# Substitutions in a minibinder against ribosomal protein S18-alanine N-acetyltransferase

The target was a bacterial ribosomal protein S18-alanine N-acetyltransferase.

Target sequence: MPDHLSAENIHSAIRGLDSRLEDDSDERFSVEPMKPADLAQVLAIERESFDSPWSKSSFEAELGKSYAGLRVARIKGGDHIGPVLGYICFWLVADELQITNLAVHPEFRHRSIGWQLLVDAFQFGKAAGARLAVLEVGRSNKAARALYEKLGFVVVHKRPCYYPESREDGLVMELNPIVS

Starting binder sequence: MKESFKSVKLALRMMVYFIKDLKRGKINKEDYEMGLEIEKLIKFLKEEIDKSDDKAKKIIKEAIEFFEDELEDLK

Here is the predicted structure of the unmutated complex.
């Protein structure tokens, strides 16, 4: 691979991944443990995905926690340094799998990567004895809500807009029981 | 599992929400006495563990570990 990746080369690689990910096969990418070497790409996605992105030190702290899982989706079969397509972070606390972060590279959204990241987390949670999964999502985030509803999450609680600067309700959604 | 354990799980969930909000920058740790509230919850959990069956004990022990580690982050 050349040391410099132009915008066209990156865009072409993303389009090629798009085509492969549209197959009904998971063999085009894998979900694996997040490593410190992934953080530059993870942070780039994080900054594009959230108004208040986690910092590098926040991800580093989570990597050191026994109750935390941090997973990345990456192109299968390429260089070890191939693009990070998305990531999920979670806690295993009291019999609950608590999703703390989930983001997908903007060019790969709606391509089942979010689905695969969640299913991978469910397998970890179920193996660790979690009986249900919990997440929070903004009321206006229609794409995320549709994904979660398709997986079987239901709204169980509404967190009213109680920070002065927020104008949006948060929805607490549960998947109970966790299914794979 | 008794009504007291259901109350324990509710308290755990509410504190987890608060910690998630803190990590996402929705609240400032300087504006809240989070360490004191976490310490109170840990004390309560330690008192409840001896009253609990084996399944509840495992859950409570895991919750204590989580909150003790998060408390250390606040110090």
């Amino acid at each position: 691979m050349p040391d410099h990746l132009s915008a066209e080369n990156i865009h072409s690689a993303i389009r090629g991944l798009d085509s492969r990910l549209e197959d009904d096969s998971d063999e085009r990418f894998s979900v694996e443990p997040m490593k410190p070497a992934d953080l530059a790409q993870v942070l780039a996605i994080e900054r594009e995905s959230f108004d208040s992105p986690w910092s590098k030190s926040s991800f580093e702290a989570e990597l050191g926690k026994s109750y935390a899982g941090l997973r990345v989706a990456r192109i299968k079969g390429g260089d070890h340094i191939g693009p990070v397509l998305g990531y999920i972070c979670f806690w295993l606390v009291a019999d609950e799998l608590q999703i703390t972060n989930l983001a997908v590279h903007p060019e790969f959204r709606h391509r089942s990567i979010g689905w695969q990241l969640l299913v991978d987390a469910f397998q970890f949670g179920k193996a660790a004895g979690a009986r249900l999964a919990v997440l929070e999502v903004g009321r206006s985030n229609k794409a995320a809500r549709a994904l979660y509803e398709k997986l079987g999450f239901v709204v169980v609680h509404k967190r009213p807009c109680y920070y002065p600067e927020s104008r949006e309700d948060g929805l607490v959604m549960e998947l109970n029981p966790i299914v794979s | 599992m008794k009504e007291s354990f259901k109350s324990v799980k509710l308290a755990l969930r509410m504190m987890v929400y608060f910690i998630k909000d803190l990590k996402r920058g929705k609240i400032n740790k300087e504006d809240y006495e989070m360490g004191l509230e976490i310490e109170k919850l840990i004390k309560f959990l330690k008192e409840e563990i001896d009253k609990s069956d084996d399944k509840a004990k495992k859950i409570i022990k895991e919750a204590i570990e989580f909150f003790e580690d998060e408390l250390e982050d606040l110090k």

All structures here were predicted, and every binding outcome was computed from them rather than measured.

## Trial 1: Y17F

The predicted effect of Y17F on binding, judged against the starting design as baseline, was a reduction. In the binder's first helix, Y17 had rested against target R159 and V172. Phenylalanine, the same ring without the hydroxyl, kept those contacts and added target E136, so the contacts did not explain the decline.

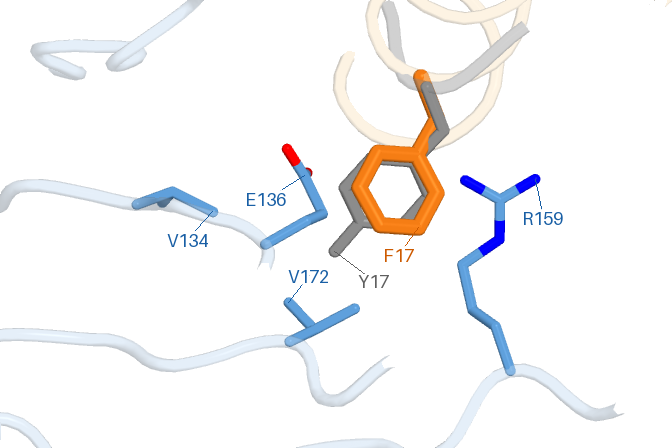
Y17F near target V134, E136, R159 and V172, with the old side chain in gray, the new one in orange and target residues in blue. These views use one predicted model apiece and draw its polar contacts as dashes; some don't hold up in repeat predictions, and the text doesn't count them.

## Trial 2: R13L+V16A

R13L+V16A greatly weakened predicted binding. In the baseline's first helix, R13 formed salt bridges with target E96 and E174, while V16 lay against target W91 and Q98. The variant could not be placed reliably on the target. Losing the charge, the nonpolar bulk or both could have been responsible.

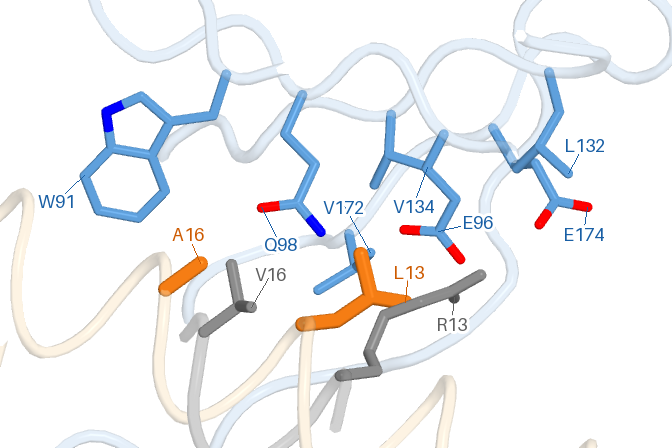
R13L+V16A with target W91, E96, Q98 and E174.

## Trial 3: Y17K

Y17K appeared to leave predicted affinity lower. Lysine kept the contact with target V172 but lost the one with R159, and a new hydrogen bond from binder D21 to target Y162 did not compensate. A flexible, positive side chain was probably a poor replacement for a ring beside an arginine.

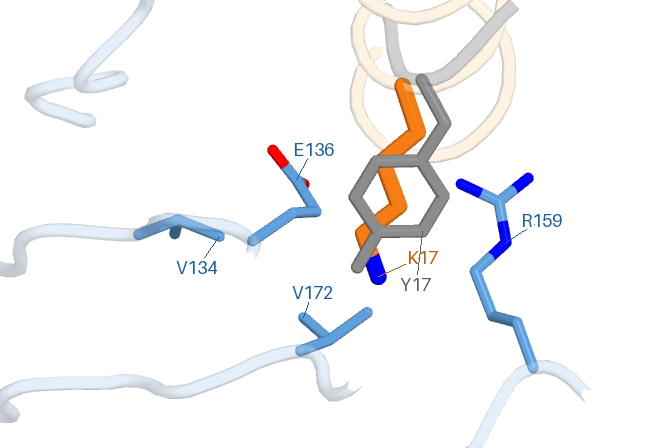
Y17K beside target V134, E136, R159 and V172.

## Trial 4: K23V

As I read the models, K23V was a large loss for binding. Late in the first helix, K23 had lain against target W91 and formed a salt bridge with target E62, although it also sat near the positive target K65. Valine touched only target W54, and the bridge from binder D73 to target K65 disappeared too. Lysine's reach and charge were apparently worth more than relief from the nearby repulsion.

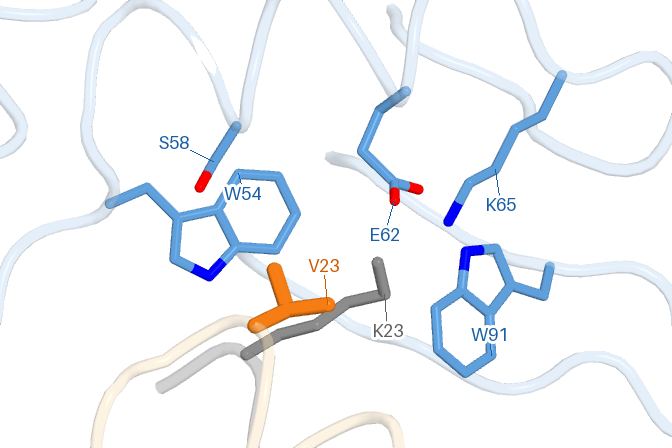
K23V among target W54, S58, E62, K65 and W91.

## Trial 5: K23Y+K26R

The computed outcome for K23Y+K26R, compared with the baseline, was a loss. Tyrosine reached target W54, S58 and E62 and hydrogen-bonded to E62 and K65, but gave up lysine's salt bridge and its contact with W91. In the adjoining binder loop, R26 met target Y162 where K26 had met Y163. The missing bridge may have mattered, though the substitutions could not be judged separately.

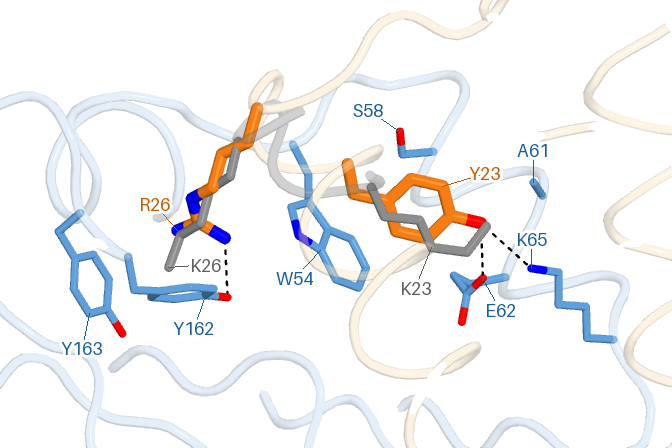
K23Y+K26R with target W54, S58, E62, K65, Y162 and Y163.

## Trial 6: R13A+I59V

The modelled effect of R13A+I59V on binding was a steep reduction. Alanine made no lasting contact in place of arginine's bridges to target E96 and E174. In the binder's third helix, the shorter V59 still touched target A94 but no longer D95. Suspicion fell on R13, changed here as in trial 2, but again it had not been changed alone.

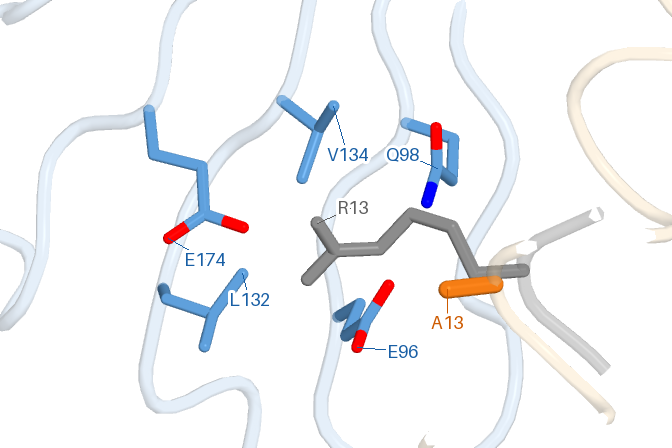
The R13A substitution near target E96, Q98, L132, V134 and E174.

## Trial 7: E70K

E70K improved predicted binding and became the baseline. In the third helix, E70 had formed a salt bridge with target K65 while sitting close to the negative target E62. Lysine reversed this arrangement, bridging to E62 and accepting K65 as a like-charged neighbour. It kept the hydrogen bond and packing with target Y67 and also reached W91.

Nearby, binder K23 gained a hydrogen bond to the backbone of target S58 and was no longer close to K65. The benefit plausibly came from pairing with target E62 while laying lysine's hydrocarbon stem against aromatic rings.

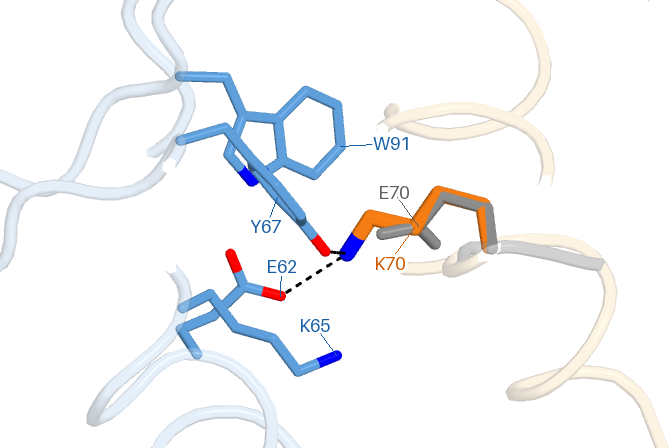
E70K among target E62, K65, Y67 and W91.

## Trial 8: R24I

It would seem that R24I left predicted affinity far lower. At the end of the first helix, R24 had nestled against target F50, S52 and W54, bridged to E46, and hydrogen-bonded to N101 and the S52 backbone. Isoleucine touched only target Y162, and binder K20 lost its hold on target I99 and T100. This site seemed to need arginine's combination of length, charge and hydrogen-bond donors, which a branched nonpolar residue cannot supply.

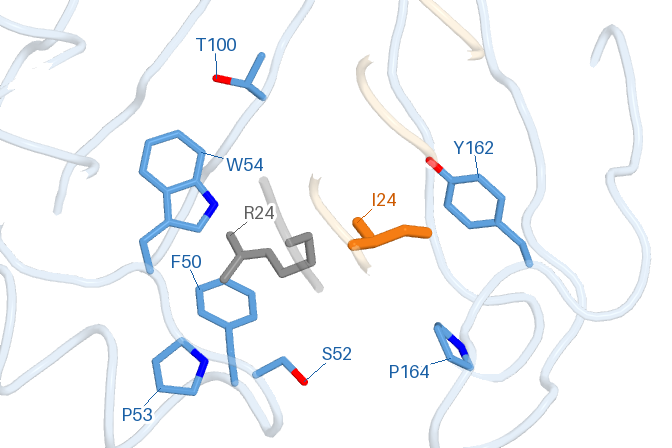
R24I with target F50, S52, W54, T100 and Y162.

## Trial 9: D21E

By my reading of the prediction, D21E was a severe loss for binding. D21, in the first helix, had formed a salt bridge with target R159, whereas the variant had no dependable placement on the target. Glutamate keeps the charge and adds only a methylene, so the site may have been sensitive to length, but no reliable contacts were available to confirm this.

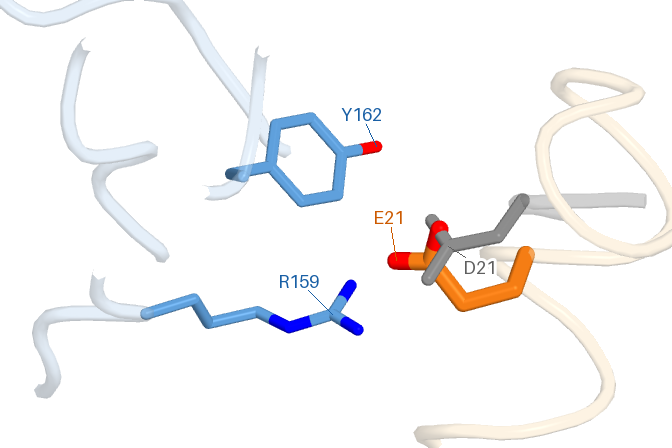
D21E, laid onto the earlier design's pose, beside target R159 and Y162.

## Trial 10: R13N

The predicted binding outcome for R13N, relative to the baseline, was a heavy loss. Arginine had bridged to target E96 and E174 and leaned on V134. Asparagine only grazed E96, and the binder shifted on the target. This isolated position 13 and suggested that a short, neutral polar group could not stand in for a long cation.

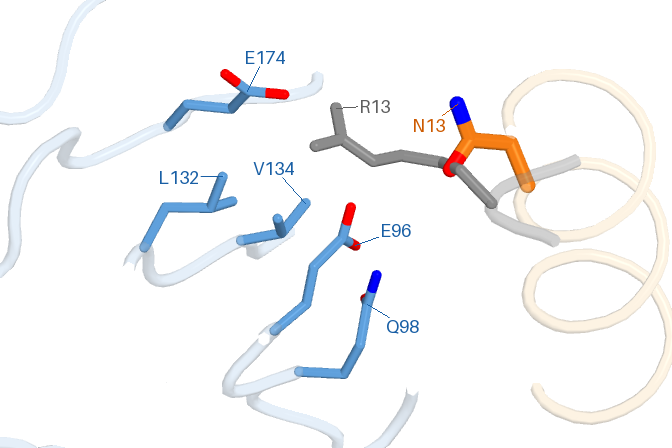
R13N near target E96, Q98, L132, V134 and E174.

## Trial 11: Y17F+E62N

The computed effect of Y17F+E62N on binding was an improvement, and both substitutions entered the baseline. Binder E62, in the third helix, had scarcely reached target A94. Asparagine settled against target V93 and A94 and hydrogen-bonded to the backbone of L92 and A94, a role suited to an amide, which can both donate and accept. F17 retained tyrosine's contacts with target E136, R159 and V172 and added V134, while binder F67 gained contact with target V93.

Because Y17F alone had fared worse in trial 1, E62N is the tempting explanation. However, that comparison preceded E70K, and E62N was never tried alone, so the credit belonged to the pair.

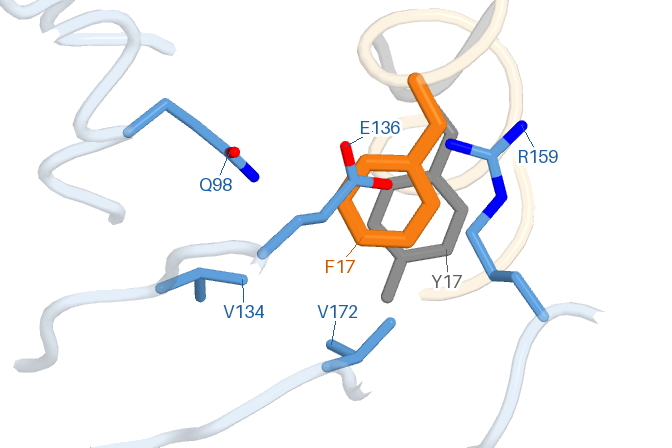
The Y17F substitution with target Q98, V134, E136, R159 and V172.

## Trial 12: M1F+A56E

M1F+A56E had essentially no effect on predicted binding, and the baseline stood. Neither the binder's terminal M1 nor A56 in its third helix had made a persistent target contact. Afterwards F1 just brushed target D95 and E56 remained unengaged, consistent with both lying outside the working interface.

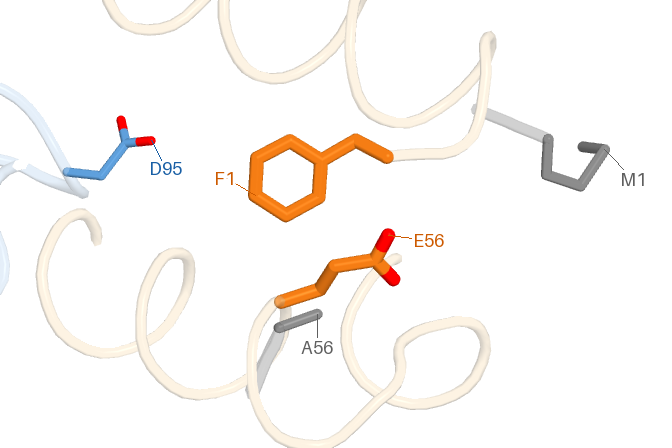
M1F+A56E near target D95, with the old binder laid onto the new pose.

## Trial 13: K55E

K55E seemed to leave predicted affinity about where it was, and it was not kept. In the third helix, it replaced a like-charge encounter with target R131 by a salt bridge. Elsewhere, binder R13 lost contact with target V134, and binder F17 with target R159. Those losses may have offset the bridge, or charge at this position may simply have mattered little.

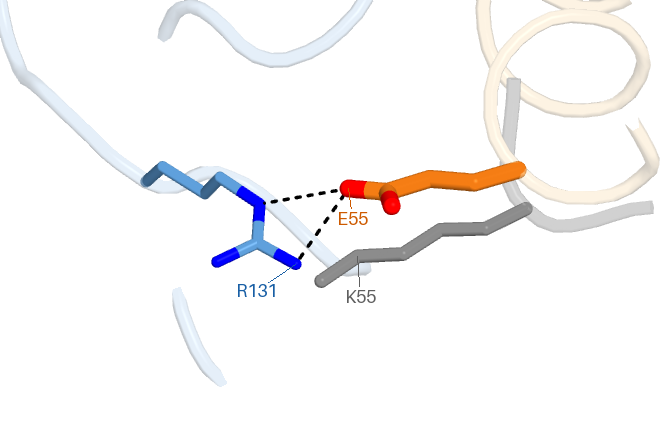
K55E beside target R131.

## Trial 14: R13L

The way I read the models, R13L was a major loss for binding. Leucine gave up the bridges to target E96 and E174 and made only glancing contact with Q98, V134 and H157. Binder F17 and N62 also lost some packing. Since nonpolar bulk served no better here than a polar amide, arginine's charge and reach were the likely requirements.

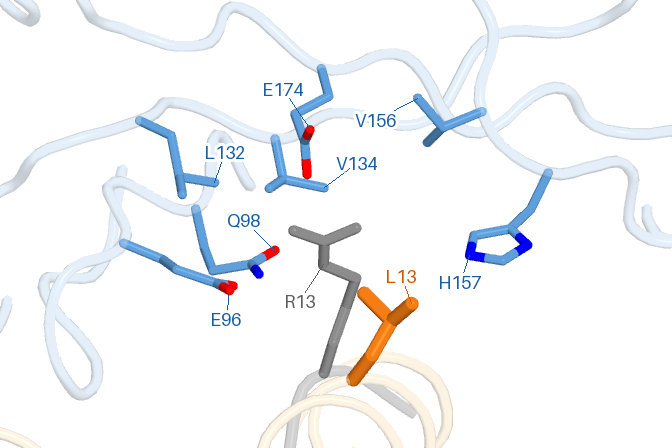
R13L among target E96, Q98, V134, H157 and E174.

## Trial 15: K20N+K55I

The modelled outcome for K20N+K55I, set against the baseline, was a wash, and neither was kept. In the first helix, K20 had hydrogen-bonded to target Q98 and the I99 backbone. Asparagine bonded to target W54 instead and stayed against W91 and T100. I55 removed the like charge near target R131 without making a steady contact. Position 20 may have tolerated another polar residue, although opposing effects could have cancelled.

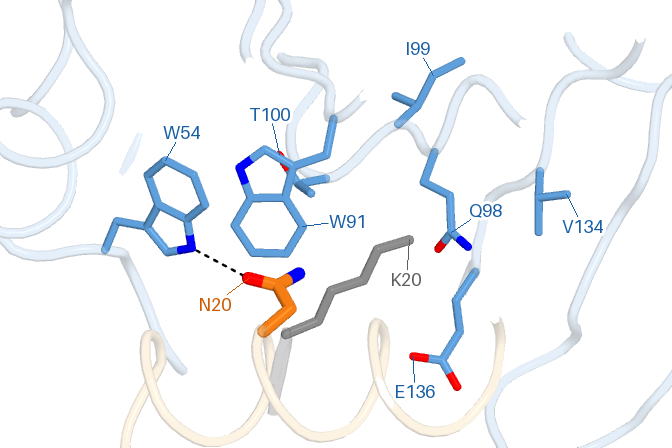
The K20N substitution with target W54, W91, Q98, I99 and T100.

## The best design

The best design came from trial 11 and carried Y17F+E62N+E70K. It was predicted to bind far better than the start, with a confidently modelled interface.

Final binder sequence: MKESFKSVKLALRMMVFFIKDLKRGKINKEDYEMGLEIEKLIKFLKEEIDKSDDKAKKIIKNAIEFFEDKLEDLK

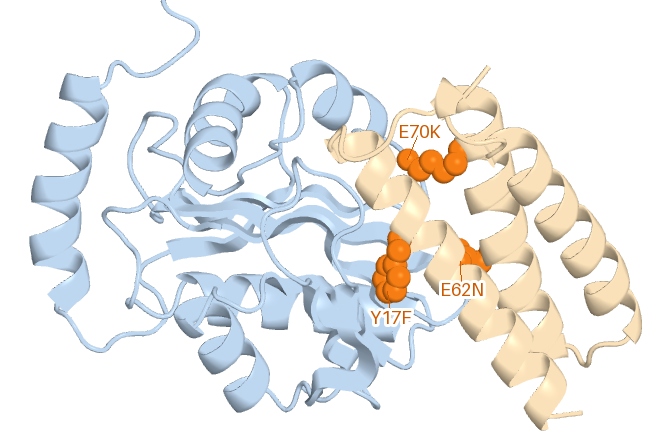
The whole final complex, with the target in pale blue, the binder in pale orange and the side chains that differ from the start as orange spheres.

## What this target wants from a binder

The predictions favored long, positive side chains facing the target's acidic residues: binder R13 at E96 and E174, binder R24 at E46 and the F50–W54 loop, and binder K23 and K70 at E62. They also favored a short acid at binder position 21, paired with target R159.

The preferred design had an aromatic ring at position 17, over target V134 and V172, together with an amide at position 62 that bonded to the backbone of target L92 and A94. Binder V16, I19 and F66 covered target W91, though none was tested alone. Changes at binder positions 1, 20, 55 and 56 made little computed difference in the combinations tried.

The models argued against shorter, uncharged residues at binder positions 13, 23 and 24, against lysine at 17, and against even the conservative step from aspartate to glutamate at 21.